Designing a helical minibinder for a Streptomyces activator domain protein

How do we cover a protein surface that mixes oily side chains with charged ones and runs from helices into loops? Nonpolar groups gain from being buried, while polar groups give up water and need new partners in return. That is the problem posed by our target, a bacterial transcriptional activator domain-containing protein from Streptomyces.

Here is the target sequence, which may be one domain of the protein: MPYLYYAVHKYPLRERFVWLLMLALYRSDRGNEALTVYADHRSRVVRELGAEPGQALRALQGRLLLQDPQLMVLSTLRQDSGAAGGPPTPFPESPLARQSPLR

We start from a 74-residue minibinder, two helices joined by a loop: SSEEEKRRIRAEIRQLVREFRAWVRHKRHLIAEISRLTGVSYAEVAAELAEDRRRDLREFREIYRELRRRLRAA

Computed backbone of the complex, before any changes:
Amino acid sequence: MPYLYYAVHKYPLRERFVWLLMLALYRSDRGNEALTVYADHRSRVVRELGAEPGQALRALQGRLLLQDPQLMVLSTLRQDSGAAGGPPTPFPESPLARQSPLR
Amino acid sequence: SSEEEKRRIRAEIRQLVREFRAWVRHKRHLIAEISRLTGVSYAEVAAELAEDRRRDLREFREIYRELRRRLRAA
Repeated sequence: MPYLYYAVHKYPLRERFVWLLMLALYRSDRGNEALTVYADHRSRVVRELGAEPGQALRALQGRLLLQDPQLMVLSTLRQDSGAAGGPPTPFPESPLARQSPLR
Repeated sequence: SSEEEKRRIRAEIRQLVREFRAWVRHKRHLIAEISRLTGVSYAEVAAELAEDRRRDLREFREIYRELRRRLRAA
């Protein structure tokens, strides 16, 4: 998954890319690496922003620790296509909504 | 000198454009990789990353405009 790793390297605070990398690693039987990716991201967010990772990443980390089998059978990146009141958002919004420029 | 400054700014513009084009190409492969790894269609993945693409274009345009202003002023 070289393209996901590069995306996370280029935009390390875009939690949407981190979330996708963690999921892809878990589905590839690389759950230990997914947990390392989370830990490295958390260290960066704490150090640089004085914050914790967003709720979606924290939730995914918890599901990885429990080896949640539902993560192996996701047919869409949407969390719940029947969510009340509005269109579903398949990617959680990051508390770090802005990222570095392309430089 | 003014000519040296202009040369430096032109080189920065060329590098900005190269880097942006490379990132656009990379994102096509990224969407395909995510689609393959998740079973979600390419079109759905592209739609989910559409705001990231718009943000990247907006940021590119802002930097490009600033470099163009500096080139004219040098």

Every structure and every effect on binding here is computed, not measured. We build each mutant on the best design so far, the working design, and compare the two.

We begin in the binder's loop with Val40→Lys, which is expected to reduce affinity. Valine rests against the target's Thr76 and Leu77, whereas lysine only grazes Leu77 and Arg78. We have probably traded a useful nonpolar contact for a positive charge near another positive charge. Some contacts along the binder's first helix disappear too, and we keep valine.

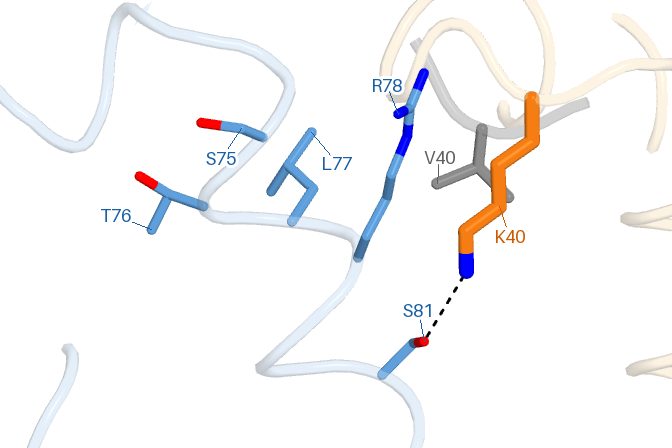
Val40→Lys, with the old side chain in gray, the new one in orange, and target residues including Thr76, Leu77 and Arg78 in blue. The close-ups each come from a single predicted structure, whose polar contacts are dashed; the text counts only contacts that most of the models share.

In the first helix, Glu33→Gly is expected to reduce affinity sharply. The glutamate lies against the target's Met1 and Tyr3 and hydrogen-bonds to the backbone of Tyr3 and Leu4. A target helix begins here, and the exposed amide groups at a helix start are natural partners for a carboxylate. Glycine has no side chain to offer them, and the mutant cannot be placed reliably on the target.

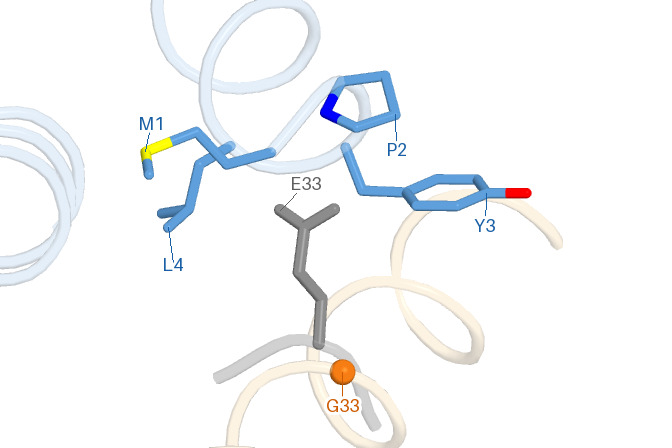
Glu33→Gly, overlaid on the earlier pose beside target Met1, Pro2, Tyr3 and Leu4.

For Thr38→Tyr, near the end of the same helix, we also expect a large reduction in affinity. Threonine just brushes the target's Arg27, Leu74 and Leu77. With tyrosine, no trustworthy arrangement emerges, perhaps because the ring is too bulky for this corner.

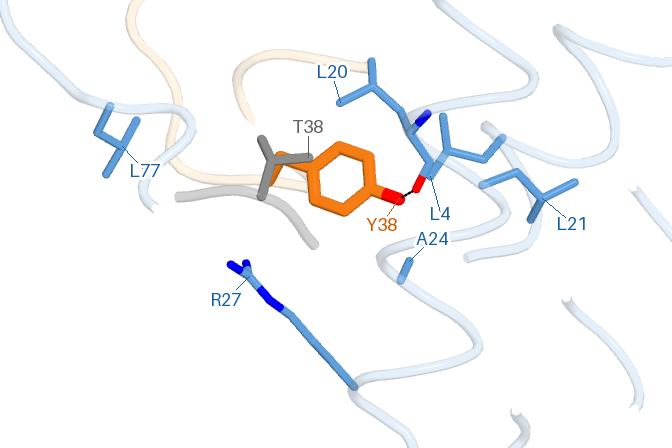
Thr38→Tyr among target residues including Leu20, Ala24, Arg27 and Leu77.

Back at position 33, Glu33→Thr is expected to reduce affinity greatly, and the binder's placement becomes uncertain. Threonine can form hydrogen bonds, but it is short and uncharged. Polarity alone seems insufficient to replace glutamate's hold on the target backbone.

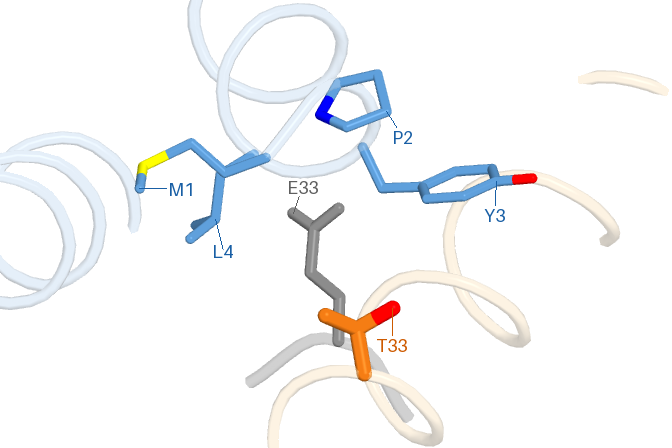
Glu33→Thr, overlaid on the earlier pose beside target Met1 through Leu4.

Now take His26→Phe, in the first helix. It is expected to enhance affinity. Histidine touches the target's Tyr3 and Tyr6 and hydrogen-bonds to the Tyr3 backbone. Phenylalanine gives up that bond and settles against target Tyr6 and Ala7, a patch that plausibly prefers a nonpolar ring. The binder also shifts, gaining contacts with target Pro95 and Leu96 while losing others, so the benefit may not be purely local. This mutant becomes the working design.

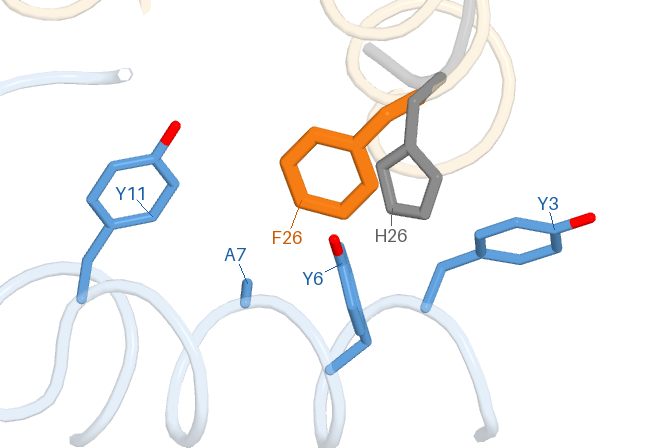
His26→Phe near target Tyr3, Tyr6, Ala7 and Tyr11, with the old binder overlaid on the new pose.

On the second helix, Leu49→Ser brings a steep reduction in expected affinity. Leucine leans on the target's Phe17, a classic pairing of an aliphatic chain with an aromatic ring. Small, polar serine would probably leave that ring poorly covered, and the mutant has no dependable binding geometry.

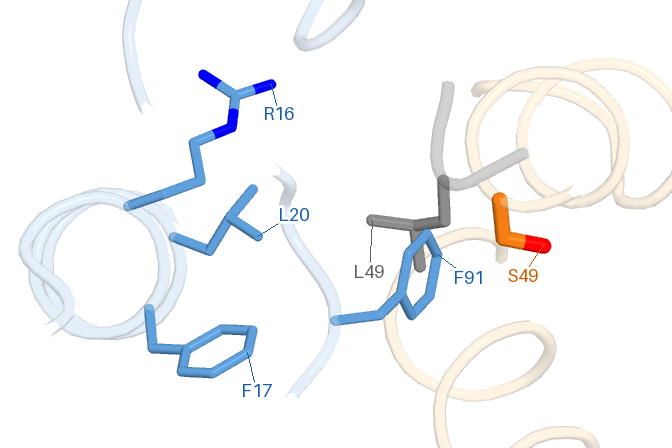
Leu49→Ser with target Arg16, Phe17, Leu20 and Phe91.

Next we combine Glu33→Lys and Glu59→Val, one in each helix, and the pair is expected to reduce affinity severely. Lysine puts a positive charge where glutamate met the start of the target helix. Valine cannot reproduce the hydrogen bond from binder Glu59 to target Ser94. Either could explain why no convincing complex emerges, and we cannot separate their effects.

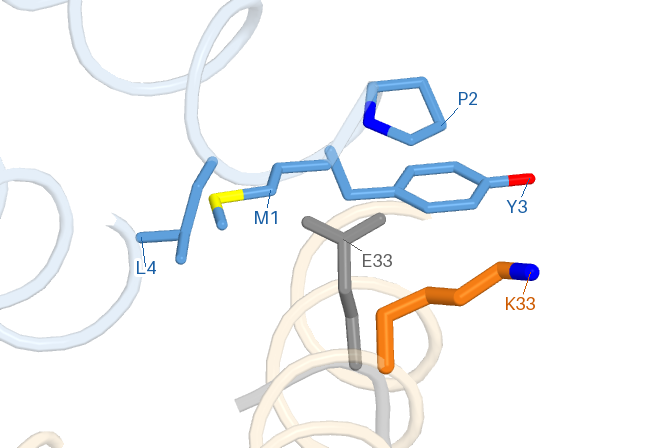
Glu33→Lys, overlaid on the earlier pose beside target Met1 through Leu4.

Together, Glu48→Leu and Asp52→Gln in the second helix are expected to reduce affinity by a wide margin. Binder Glu48 forms a salt bridge with target Arg16, and binder Asp52 with target Arg14. In the shifted complex, leucine still touches target Leu77 and has a backbone hydrogen bond with Arg16, but glutamine finds no lasting partner. Both salt bridges are gone, which suggests that these arginines favor acidic neighbors, though we cannot say which loss matters more.

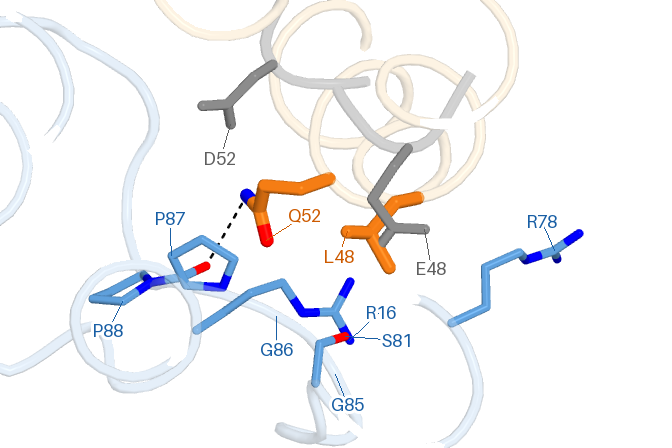
Glu48→Leu and Asp52→Gln with target residues including Arg16, Arg78 and Ser81.

What about Glu12→Lys, early in the first helix? It is expected to reduce affinity strongly. The glutamate has no persistent contact with the target, yet the mutant cannot be positioned with any certainty. The contacts do not explain this result.

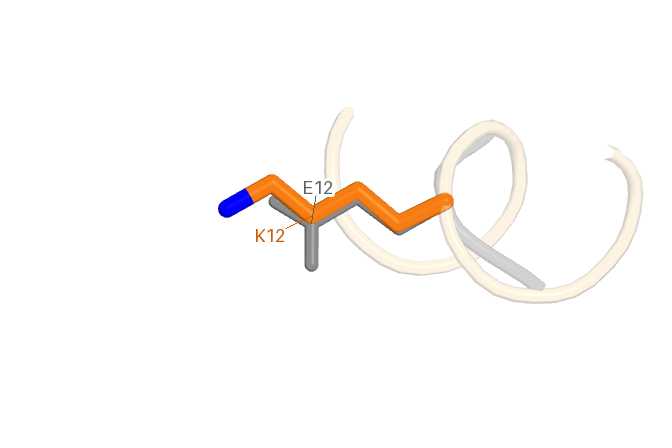
Glu12→Lys, overlaid on the earlier pose, with no target residue near enough to draw.

With Arg55→Leu in the second helix, we expect reduced affinity. The binder's arginine sits near the target's Arg14, so removing it might seem to relieve repulsion. But leucine finds nothing steady to touch, the binder shifts, and its Glu59 and Phe60 lose contact with target Pro95. Those losses may outweigh any electrostatic relief.

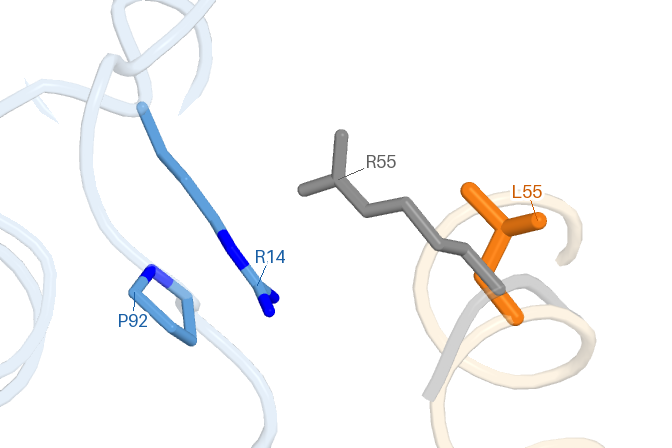
Arg55→Leu with target Arg14 and Pro92.

Pairing Leu30→Asp in the first helix with Asp56→Glu in the second is expected to reduce affinity. Leucine nestles among the target's Tyr3, Leu4, Ala7 and Phe17, whereas aspartate hydrogen-bonds to the backbone of Met1 and Tyr3. At binder position 56, a salt bridge to target Arg14 gives way to hydrogen bonds with Tyr6 and Ser94. The binder now sits in a different orientation, where the new bonds apparently fail to repay what is lost. Neither mutation is tested alone.

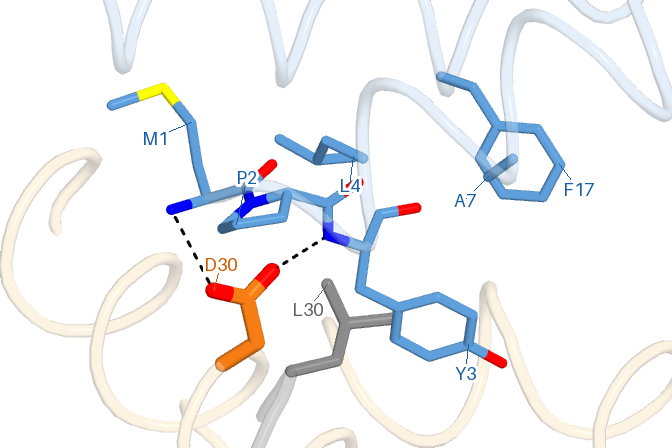
Leu30→Asp with target residues including Met1, Tyr3, Leu4, Ala7 and Phe17.

Now Glu12→Lys returns alongside Thr38→Ile, and this mutant is expected to enhance affinity. Binder position 12 still has no stable partner. At position 38, the backbone hydrogen bond with target Arg27 remains, and where threonine touched target Leu77, isoleucine meets Leu23 and Ala24. Elsewhere, binder Glu44 gains a hydrogen bond to target Thr76. Since the lysine alone fares badly, the likely source of the gain is isoleucine, a moderately sized hydrocarbon against a nonpolar helix face. Both mutations join Phe26 in the working design.

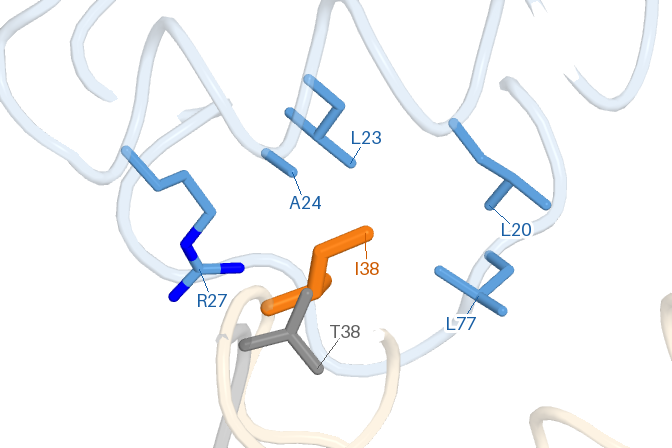
Thr38→Ile with target Leu20, Leu23, Ala24, Arg27 and Leu77.

Lys27→Met, in the first helix, is expected to enhance affinity as well. Lysine has no regular target contact, and methionine only skims the target's Phe17. Farther away, binder Lys12, Gln15 and Leu16 come to rest on target Leu102, while binder Trp23 loses contact with target Tyr11 and Phe17. An uncharged side chain may suit this aromatic neighborhood, but so faint a contact explains little by itself. We carry methionine forward.

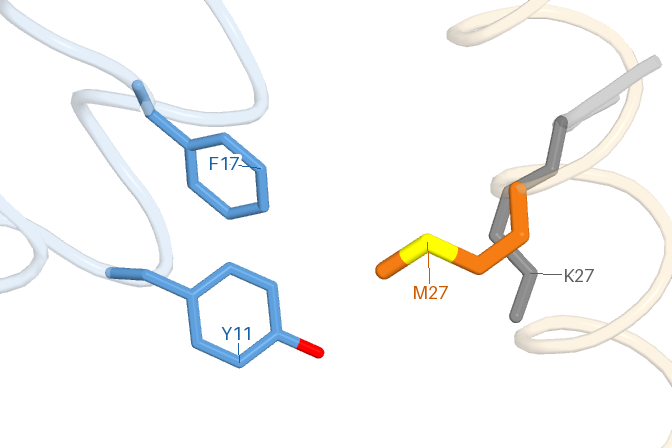
Lys27→Met with target Tyr11 and Phe17.

Turning to the second helix, we expect Val45→Met to reduce affinity. Valine lightly touches target Leu77, and the longer methionine reaches target Leu20. However, neighboring binder Glu44 loses its hydrogen bond to target Thr76, and binder Gln15 leaves target Leu102. Accommodating the larger side chain may cost more than its new contact returns.

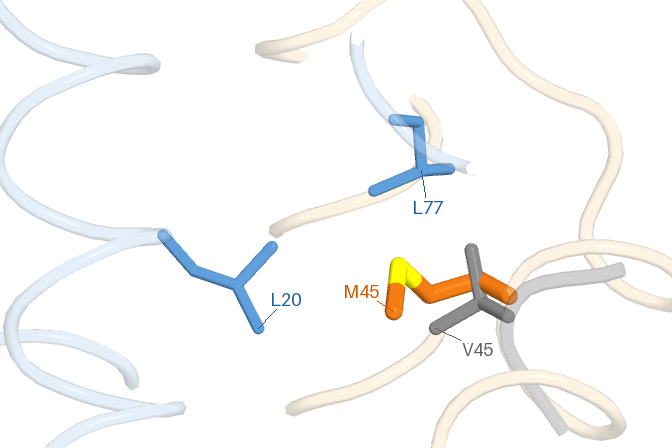
Val45→Met with target Leu20 and Leu77.

Glu33→Asp keeps the charge and removes one methylene group. It is expected to reduce affinity. Aspartate still touches target Tyr3 and bonds to its backbone, but loses glutamate's bond to Leu4 and contact with Met1. The penalty is milder than those of glycine and threonine on the starting design, which suggests that charge does part of the job and reach does the rest.

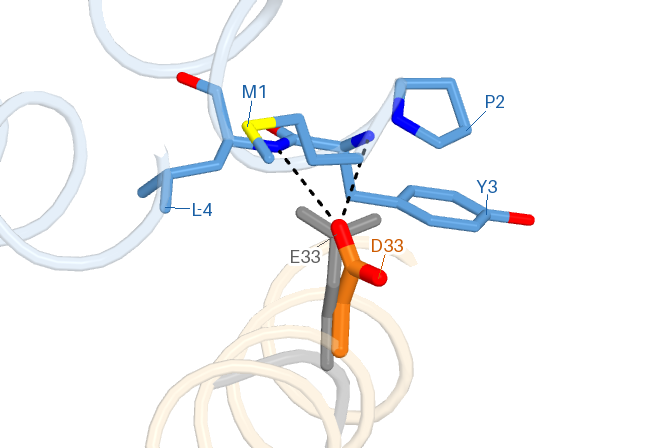
Glu33→Asp with target Met1, Pro2, Tyr3 and Leu4.

Ile38→Glu is expected to reduce affinity drastically. In the working design, isoleucine lies against the target's Leu23, Ala24 and Leu77. Glutamate gains a salt bridge with target Arg27 and keeps Leu77, but gives up Leu23 and Ala24. The binder shifts and loses its contacts with target Leu102. Nonpolar fit appears to be worth more here than an ion pair.

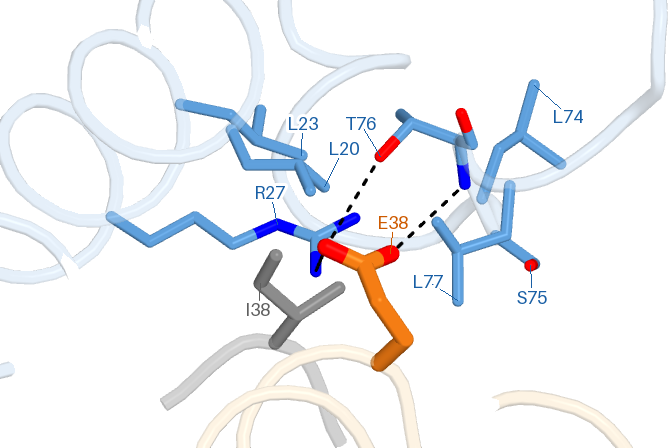
Ile38→Glu with target residues including Leu20, Leu23, Arg27 and Leu77.

With Arg55→Tyr, expected affinity is essentially unchanged. Tyrosine removes the positive charge near target Arg14 and meets target Phe91, while binder Glu59 loses its hydrogen bond to target Ser94. These effects may roughly cancel, and we keep arginine.

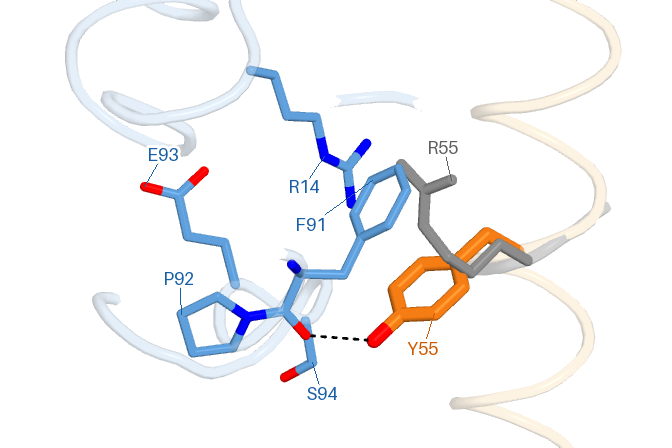
Arg55→Tyr with target residues including Arg14, Phe91 and Ser94.

Our best design therefore carries Glu12→Lys, His26→Phe, Lys27→Met and Thr38→Ile. Together they are expected to enhance affinity greatly over the start, and the interface is predicted with confidence.

Here is its sequence: SSEEEKRRIRAKIRQLVREFRAWVRFMRHLIAEISRLIGVSYAEVAAELAEDRRRDLREFREIYRELRRRLRAA

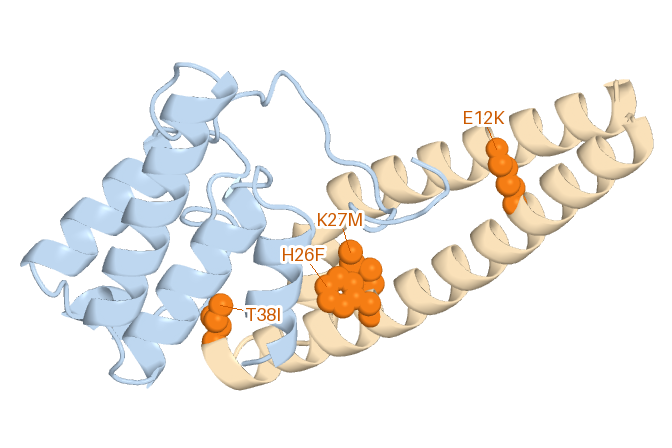
The final complex, with the target in pale blue, the binder in pale orange, and side chains that differ from the start as orange spheres.

So what does this target want? On the binder's first helix, the predictions favor a nonpolar face made of Phe26, Leu30, Ile34, Leu37 and Ile38, covering the target from Tyr3 and Tyr6 across to Leu23 and Ala24. They prefer methionine to lysine at binder position 27, and at position 33 they favor glutamate, with the charge and length to meet the start of a target helix.

On the second helix, they favor Leu49 against target Phe17, flanked by acids at positions 48, 52 and 56 that face target Arg14 and Arg16, although those acids are only tested in paired mutations. At the edges, binder Val40 covers target Leu77, and both helices meet the target loop from Ser94 to Leu102.

The predictions discourage shortening or neutralizing binder Glu33, putting a large ring or an acid at position 38, and placing lysine at 40, methionine at 45, serine at 49 or leucine at 55. They favor a new contact mainly when it leaves the nonpolar face and its neighboring polar bonds intact.